User: The target is a DUF3293 domain-containing protein from Streptomycetaceae: MAAGVPITHTPRWALYQQAVVDVELPEGPVRVTPAPPGVAVGRFPVPHGETIHVVTAHNPRGTHASRQHNHRAHQRLLGLLRGRGLAWWPAVGGDPDGRHTEVSVAIVGLSDDEARALGREFGQDAVFAWSAPAWRLLACFGAGEALTLGWRAAEGLSGSLPAGALSGCAEFPPGC

The starting design is a 74-residue minibinder: SMYRRMRELARDDPELRRLAEELEEMTERGEIDERWLRKVRRLAEVAERRGRRKVARTARELEQGYHFWQGLQR

Predicted starting complex, target first:
Amino acid sequence: MAAGVPITHTPRWALYQQAVVDVELPEGPVRVTPAPPGVAVGRFPVPHGETIHVVTAHNPRGTHASRQHNHRAHQRLLGLLRGRGLAWWPAVGGDPDGRHTEVSVAIVGLSDDEARALGREFGQDAVFAWSAPAWRLLACFGAGEALTLGWRAAEGLSGSLPAGALSGCAEFPPGC
Amino acid sequence: SMYRRMRELARDDPELRRLAEELEEMTERGEIDERWLRKVRRLAEVAERRGRRKVARTARELEQGYHFWQGLQR
Repeated sequence: MAAGVPITHTPRWALYQQAVVDVELPEGPVRVTPAPPGVAVGRFPVPHGETIHVVTAHNPRGTHASRQHNHRAHQRLLGLLRGRGLAWWPAVGGDPDGRHTEVSVAIVGLSDDEARALGREFGQDAVFAWSAPAWRLLACFGAGEALTLGWRAAEGLSGSLPAGALSGCAEFPPGC
Repeated sequence: SMYRRMRELARDDPELRRLAEELEEMTERGEIDERWLRKVRRLAEVAERRGRRKVARTARELEQGYHFWQGLQR
């Protein structure tokens, strides 16, 4: 991130604000779309009071990384989650038409600061925090900025979501 | 929703609950505009004067989100 420029003023922050996230839950896939502040439409899939954080290990520092590098980074992220005993599910973040996507994980059991630290470990400028009242974007670096928006969750039927975008985690134990 | 959270936090304050309810109704109608913003700011101001810090923080989060959301639409 460029010195002296808050993360909230970078082009990458604007991309994160527009990103949709597909999560492969045990009961089926869900697409979470940012919405105006105050909006909360759809089912929140874990007990109220919990937060689902969405984190990727792909493309650290906003650079394009090789497929092999991204795969290895993702495997390291999963290893950390298993080592901590955290529940997680496969996820994909990106633009809604699928032109740019990053394999991600949806995690329960982290505080916001723990999620920020995890993002920092993988060179990520931001992580998502989904809670029943809000969809938040958390800056991983700097002063801990956050942006609070609304959300809409759409549950997919078989064949409603891109199958390849969510298929990478079907064999993973806890949280899948 | 954030409005339900605010109503629960301020269940003993009819004015704060009414403001949160009105904002929720505006949101349901898609009216997240300058009138909505003024009411969010009023909610924050009233909450701050009455020492309701969590309600005020929630209102400020709504205000911040509005400004960024408006920037995305331009």

How does it sit on the target?

Expert: Every structure and outcome here is computed, with nothing measured. The binder has four helices, and helix 4 supplies much of the interface. Its Trp69 lies against target Pro34, Ala35, Pro36, Pro37 and Leu149, while Glu61, Leu62, Phe68 and Leu72 extend the contact along the helix. Binder Tyr3, Thr27, Ile32 and Trp36 gather around the target loop from Pro36 to Val39. In helix 1, Met2 meets target Pro133, Ala134 and Thr148.

User: With that binder as the parent, what does Leu62Ala + Leu72Phe do?

Expert: Leu62 rests on target Pro37, and Leu72 on target Gln17 and Gln18. The variant ranks lower. Phe72 keeps both glutamines, but Ala62 only grazes target Pro37 and Thr148. Contacts shift elsewhere: binder Met2 loses target Pro133 and Thr148, while binder Glu61 gains a salt bridge to target Arg136. Lost nonpolar packing may outweigh that gain.

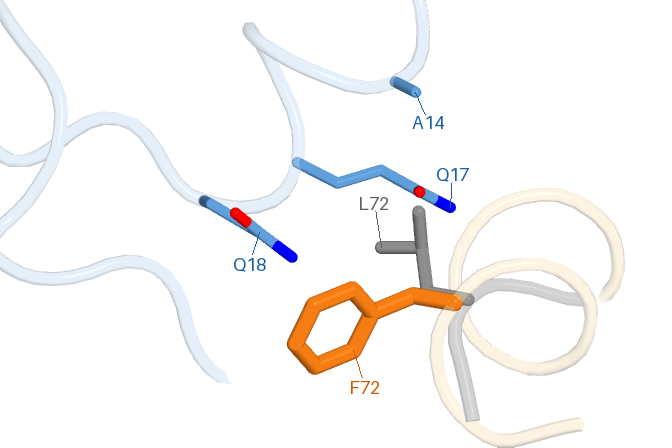
Leu72Phe beside target Gln17 and Gln18, with the old side chain gray, the new one orange and target residues blue. Here and below, any dashes link polar atoms that lie close in one sampled model; the text goes by what most predictions agree on, which may be fewer bonds.

User: What about Thr27Val + Leu62Arg + Tyr66Trp + Leu72His?

Expert: Thr27, in helix 2, touches target Val39. Leu62 and, faintly, Tyr66 meet target Pro37, and Leu72 meets the target glutamines. Predicted binding is much weaker, with no reliable placement of the binder. A charged arginine against the proline ring is one possible cause.

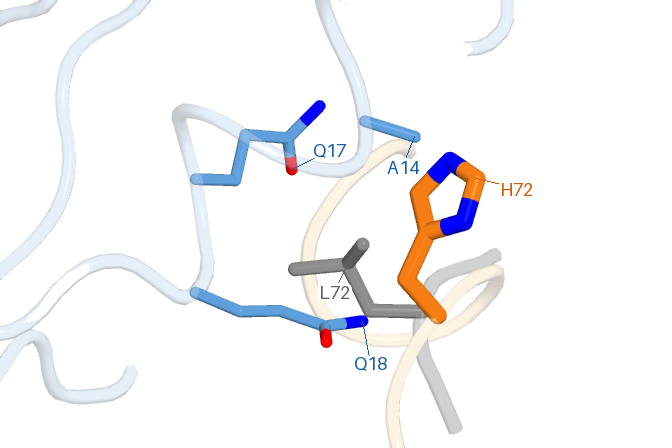
Leu72His near target Ala14, Gln17 and Gln18.

User: And Ile32Tyr + Leu62Tyr?

Expert: Ile32, in a binder loop, covers target Pro36, and Leu62 covers target Pro37. The predicted effect is strongly negative. The new contacts are uncertain, but the larger aromatic rings may crowd the target loop.

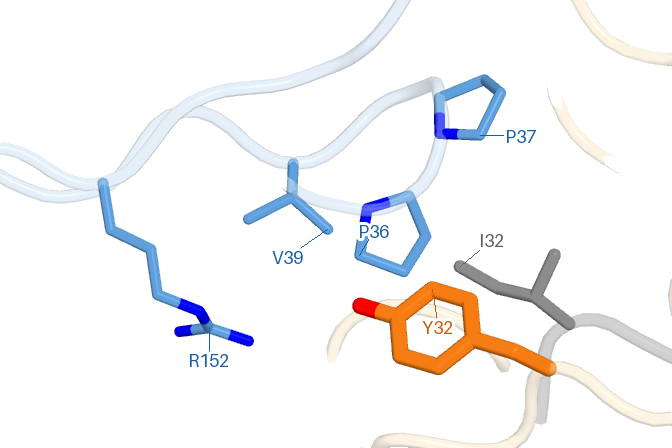
Ile32Tyr with target Pro36, Pro37 and Val39.

User: How does Ser1Lys + Gln64Glu + Phe68Met + Leu72Arg fare?

Expert: Ser1 brushes target Gly38, Ala40 and Pro133, and Gln64 skims target Ala146 and Leu147. Phe68 sits against target Thr8, Gln17 and Leu147, and Leu72 against the glutamines. This variant ranks far lower and has no dependable pose. Losing the flat ring at 68 could matter, though no change is isolated.

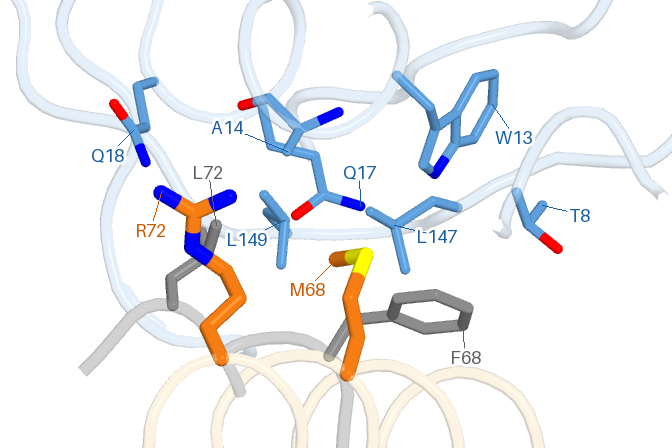
Phe68Met + Leu72Arg, overlaid on the parent's pose, near target Thr8, Gln17, Gln18 and Leu147.

User: What happens with Phe68Arg + Trp69Phe?

Expert: Phe68 contacts target Thr8, Gln17 and Leu147, while Trp69 spans target Pro34 through Pro37 and Leu149. The modelled interface deteriorates sharply, leaving the binder's position unresolved. Swapping one ring for a charge and shrinking its neighbor probably removes much nonpolar contact.

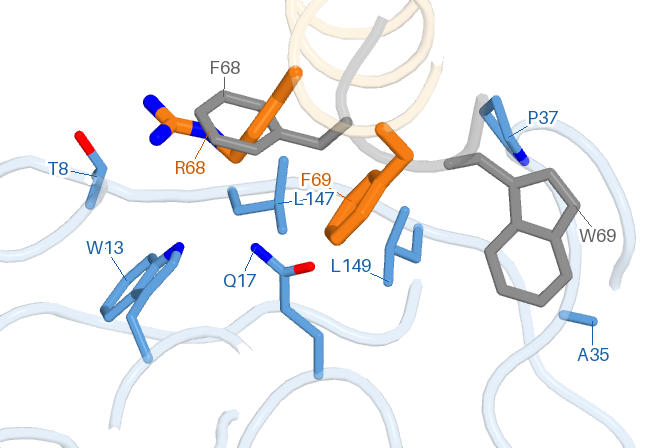
Phe68Arg + Trp69Phe, overlaid on the parent's pose, near target Gln17, Pro37, Leu147 and Leu149.

User: And Arg5Leu + Leu72Met?

Expert: Arg5, in helix 1, has no stable target contact, and Leu72 lies on target Gln17 and Gln18. Predicted binding is stronger, so this variant becomes the parent. Met72 touches the same glutamines and Leu5 has no steady partner, so contacts do not explain the gain. Unbranched methionine may fit more easily, or leucine may support helix 1.

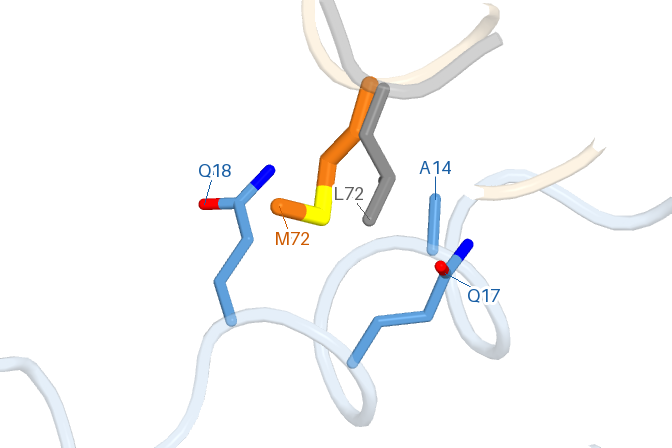
Leu72Met beside target Ala14, Gln17 and Gln18.

User: What does Ile32Glu + Leu62Pro do to this parent?

Expert: Ile32 and Leu62 lean on target Pro36 and Pro37, respectively. The variant ranks much lower, and no trustworthy pose emerges. Proline likely disturbs helix 4, and glutamate is a poor match for a nonpolar ring.

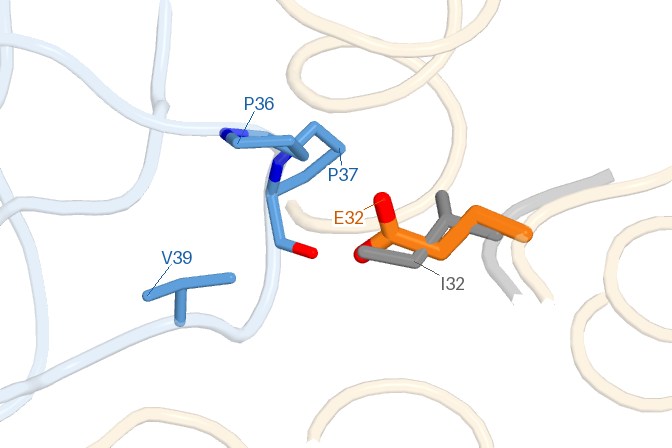
Ile32Glu, overlaid on the parent's pose, near target Pro36, Pro37 and Val39.

User: How about Ile32Phe + Gln64Asp + Trp69Phe + Met72Ala?

Expert: Ile32 meets target Pro36, Gln64 grazes target Ala146 and Leu147, Trp69 covers the target's proline-rich stretch and Leu149, and Met72 reaches the glutamines. The predicted effect is large and negative. With the pose uncertain, a poorer fit of the phenylalanines around the prolines is only a guess.

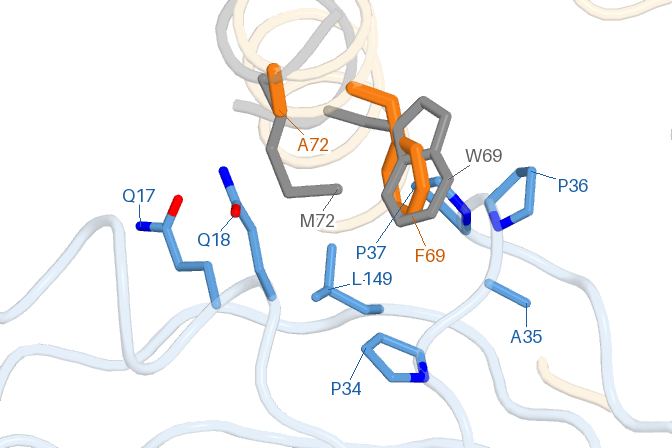
Trp69Phe + Met72Ala with target Gln17, Gln18, Pro34 through Pro37 and Leu149.

User: And Glu61Lys + Gly65Ala + Tyr66Arg + Met72Phe?

Expert: Glu61 rests on target Thr148, and Met72 on the glutamines. Gly65 and Tyr66 brush target Pro37, with Gly65 also skimming target Leu147 through Leu149. Predicted binding is far weaker, without a clear docking position. Added positive charge or crowding at 65 could be responsible.

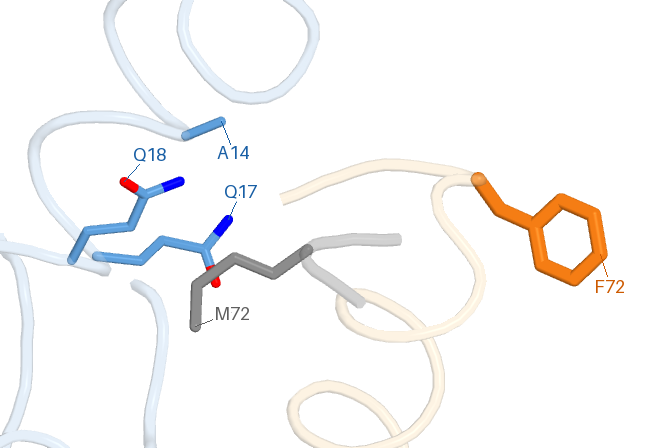
Met72Phe, overlaid on the parent's pose, beside target Gln17 and Gln18.

User: What comes of Glu61Asp + Gln64Leu + Gly65Asp + Phe68Gln?

Expert: These binder residues line the target strand from Ala146 to Leu149, Glu61 and Phe68 closely, Gln64 and Gly65 lightly. The modelled interface deteriorates greatly, and the new contacts cannot be assigned. Asp65 may force a charge into a narrow space, while Gln68 gives up aromatic surface.

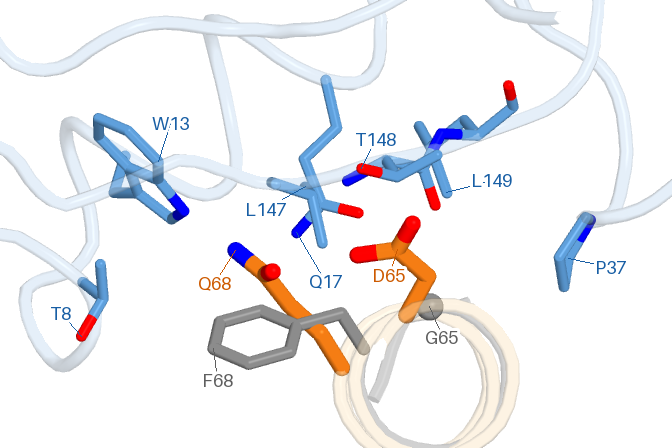
Gly65Asp + Phe68Gln, overlaid on the parent's pose, near target Pro37 and Leu147 through Leu149.

User: What about Ile32Phe + Trp69Phe as a pair?

Expert: Both old residues touch target Pro36, and Trp69 also reaches target Pro34, Ala35, Pro37 and Leu149. The pair ranks far lower. Phe32 keeps its contact, but Phe69 loses target Pro34 and Leu149, and binder Trp36 comes off target Pro37. The smaller ring at 69 seems unable to span the patch, though Phe32 may share the blame.

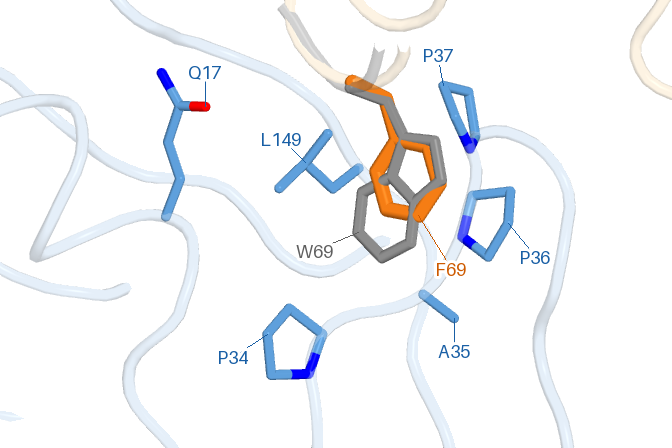
Trp69Phe with target Pro34 through Pro37 and Leu149.

User: And Ser1Lys + Met72Ile?

Expert: Ser1 lightly touches target Gly38, Ala40, Ala132 and Pro133, and Met72 lies against the glutamines. The predicted effect is strongly negative, with no reliable pose. Lysine may be too large at the binder's tip, or isoleucine, branched near the backbone, may suit helix 4 poorly.

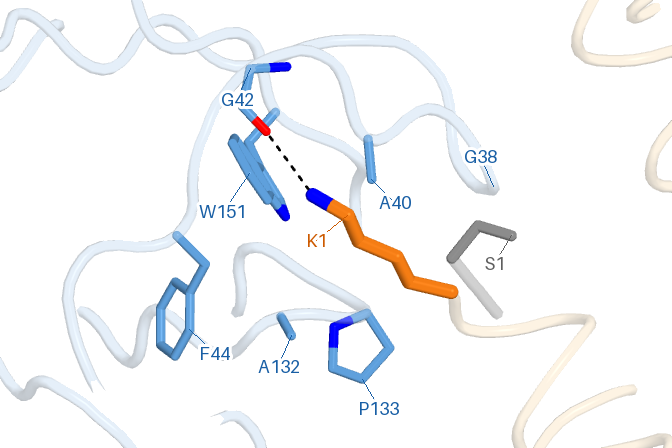
Ser1Lys near target Gly38, Ala40, Ala132 and Pro133.

User: How does Ser1Lys + Tyr3Asn + Gln64Leu + Gly65Tyr compare?

Expert: Tyr3 sits on target Gly38, which Ser1 also brushes, while Gln64 and Gly65 skim the target strand around Leu147. Predicted binding is much weaker, and the binder's placement is doubtful. Tyrosine at 65 plausibly pushes helix 4 away, although the other changes could contribute.

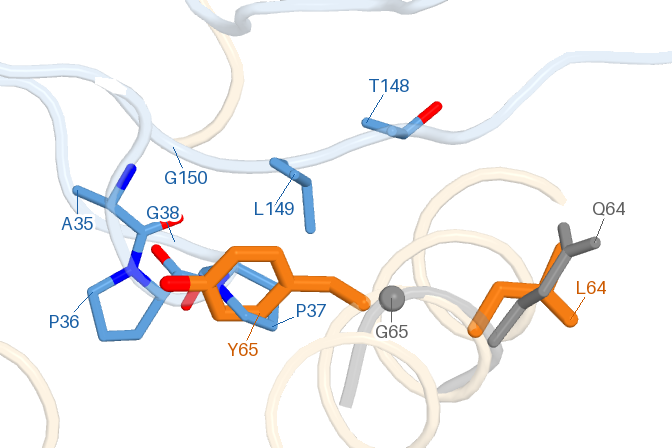
Gln64Leu + Gly65Tyr, overlaid on the parent's pose, near target Pro37, Thr148 and Leu149.

User: And Leu62Arg + Phe68Trp?

Expert: Leu62 contacts target Pro37, and Phe68 contacts target Thr8, Gln17 and Leu147. The variant ranks far lower, with no convincing bound arrangement. Charge beside the proline, excess bulk at 68, or both may explain it.

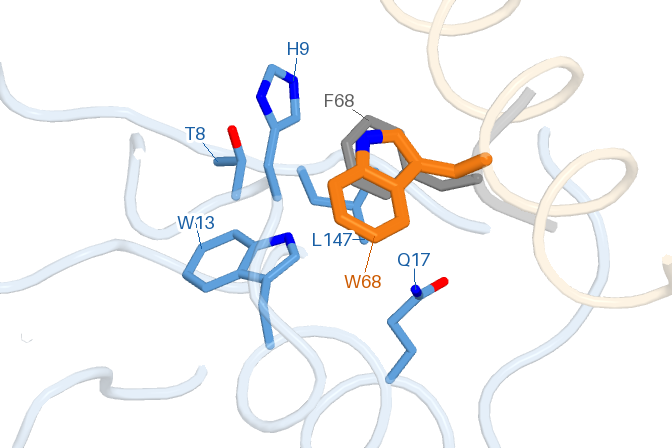
Phe68Trp, overlaid on the parent's pose, near target Thr8, Trp13, Gln17 and Leu147.

User: What does Met2Ile + Ile32Val + Glu61Pro + Met72Leu do?

Expert: Met2 reaches target Pro133, Ala134 and Thr148. Ile32 meets target Pro36, Glu61 target Thr148, and Met72 the glutamines. The modelled interface deteriorates. Val32 keeps its contact, but Ile2 retains only target Pro133, Leu72 only target Gln18, and Pro61 hardly reaches target Thr148. Shorter reach at 2 and a proline within helix 4 are likely costs.

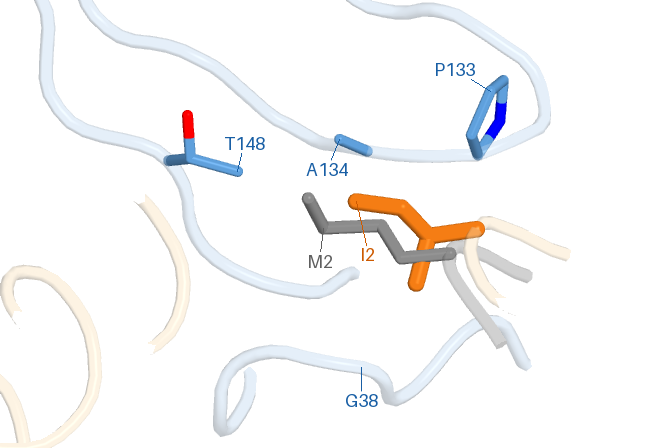
Met2Ile with target Pro133, Ala134 and Thr148.

User: How about Tyr3Val + Trp36Tyr + Glu61His + Phe68Ser?

Expert: Tyr3 touches target Gly38, Trp36 in helix 3 touches target Pro37, and Glu61 meets target Thr148. Phe68 bridges target Thr8, Gln17 and Leu147. Predicted binding is far weaker. Tyr36 and binder Met2 gain hydrogen bonds to the backbone of target Pro37 and Pro133, respectively. However, Val3 and His61 make only faint contact, Ser68 keeps only target Leu147, and binder Trp69 loses target Leu149. The hydrogen bonds apparently cannot replace that packing.

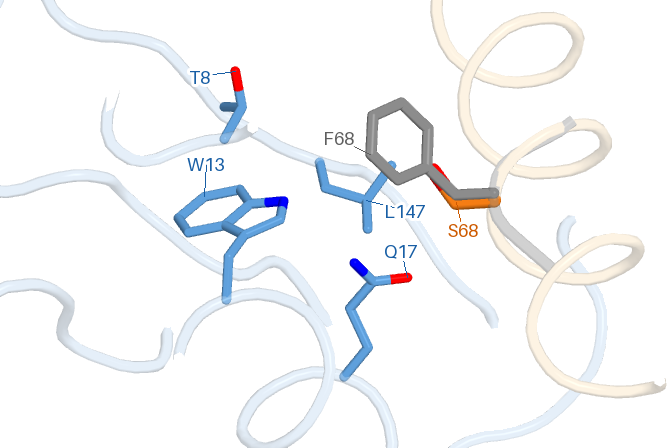
Phe68Ser with target Thr8, Gln17 and Leu147.

User: And Glu61Ile + Gln64Thr?

Expert: Glu61 lies on target Thr148, and Gln64 grazes target Ala146 and Leu147. The predicted effect is negative. Ile61 keeps its partner, Thr64 has no lasting contact, and binder Met2 loses target Ala134. Both new side chains branch near the backbone, which may unsettle helix 4.

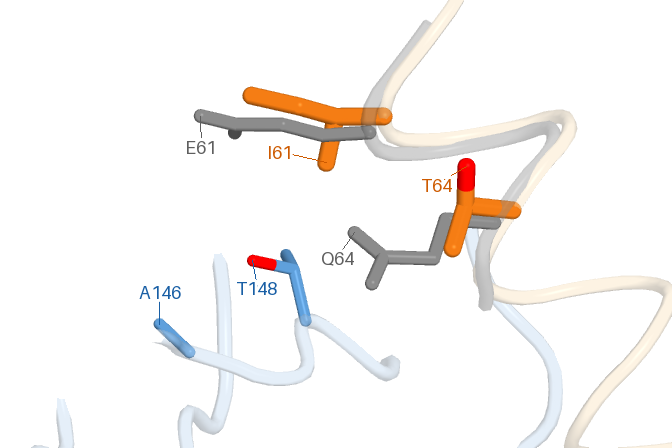
Glu61Ile + Gln64Thr beside target Ala146 and Thr148.

User: What about Leu9Trp + Gln64Glu + Gln70Met + Met72Ala?

Expert: Leu9 in helix 1 and Gln70 in helix 4 have no consistent target contact. Gln64 skims target Ala146 and Leu147, and Met72 rests on the glutamines. The variant ranks higher and becomes the parent. Trp9 and Met70 still lack steady partners, Glu64 keeps the light contacts, and Ala72 only brushes target Gln17. Binder Leu5 now settles against target Pro133. That contact, or alanine's preference for helices, may help, but no single change can be credited.

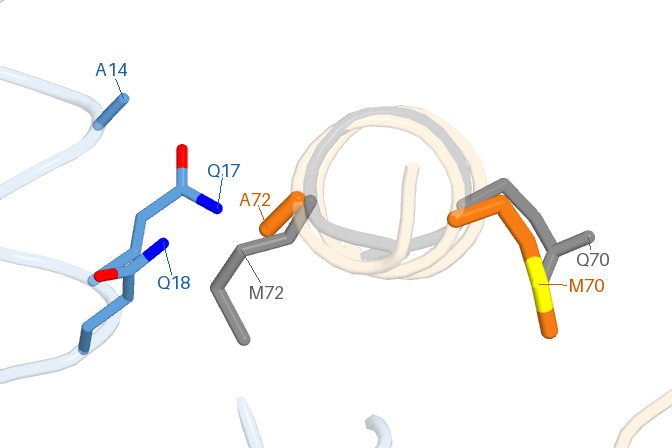
Gln70Met + Met72Ala, shown with target Ala14, Gln17 and Gln18.

User: Which design is best overall?

Expert: The highest-ranking design is: SMYRLMREWARDDPELRRLAEELEEMTERGEIDERWLRKVRRLAEVAERRGRRKVARTARELEEGYHFWMGAQR

It carries Arg5Leu + Leu9Trp + Gln64Glu + Gln70Met + Leu72Ala relative to the start, ranks higher than the start, and has a confidently predicted interface.

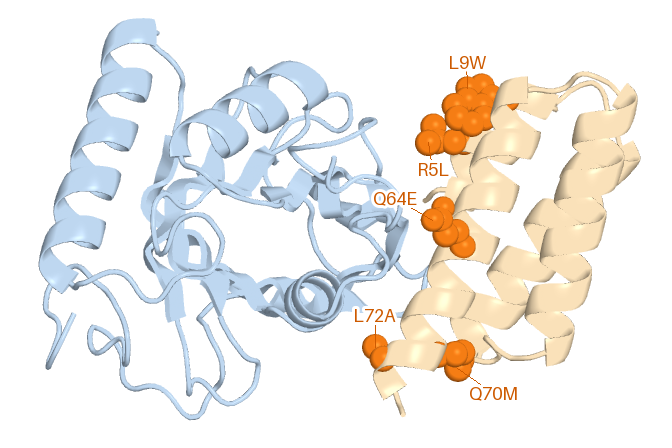
The whole final complex, with the target pale blue, the binder pale orange and side chains that differ from the start as orange spheres.

User: What does this target want from a binder?

Expert: The predictions favor closely fitted nonpolar side chains around the target's prolines: binder Ile32 on target Pro36, binder Trp36 and Leu62 on target Pro37, and the broad ring of binder Trp69 reaching from target Pro34 to Leu149. They also favor keeping binder Phe68 against target Gln17 and Leu147, and the long binder side chains Met2 and Glu61 by target Thr148. Binder Tyr3, Thr27 and Leu5 complete the interface at target Gly38, Val39 and Pro133, respectively. Binder position 72 needs no large side chain, and 64 can accept glutamate.

In the binder, the predictions argue against charge at 32 or 62, a smaller ring at 69, replacing Phe68 or Gly65, lysine at 1, and proline in helix 4. Since every variant combines changes, these preferences are inferred from patterns rather than established one residue at a time.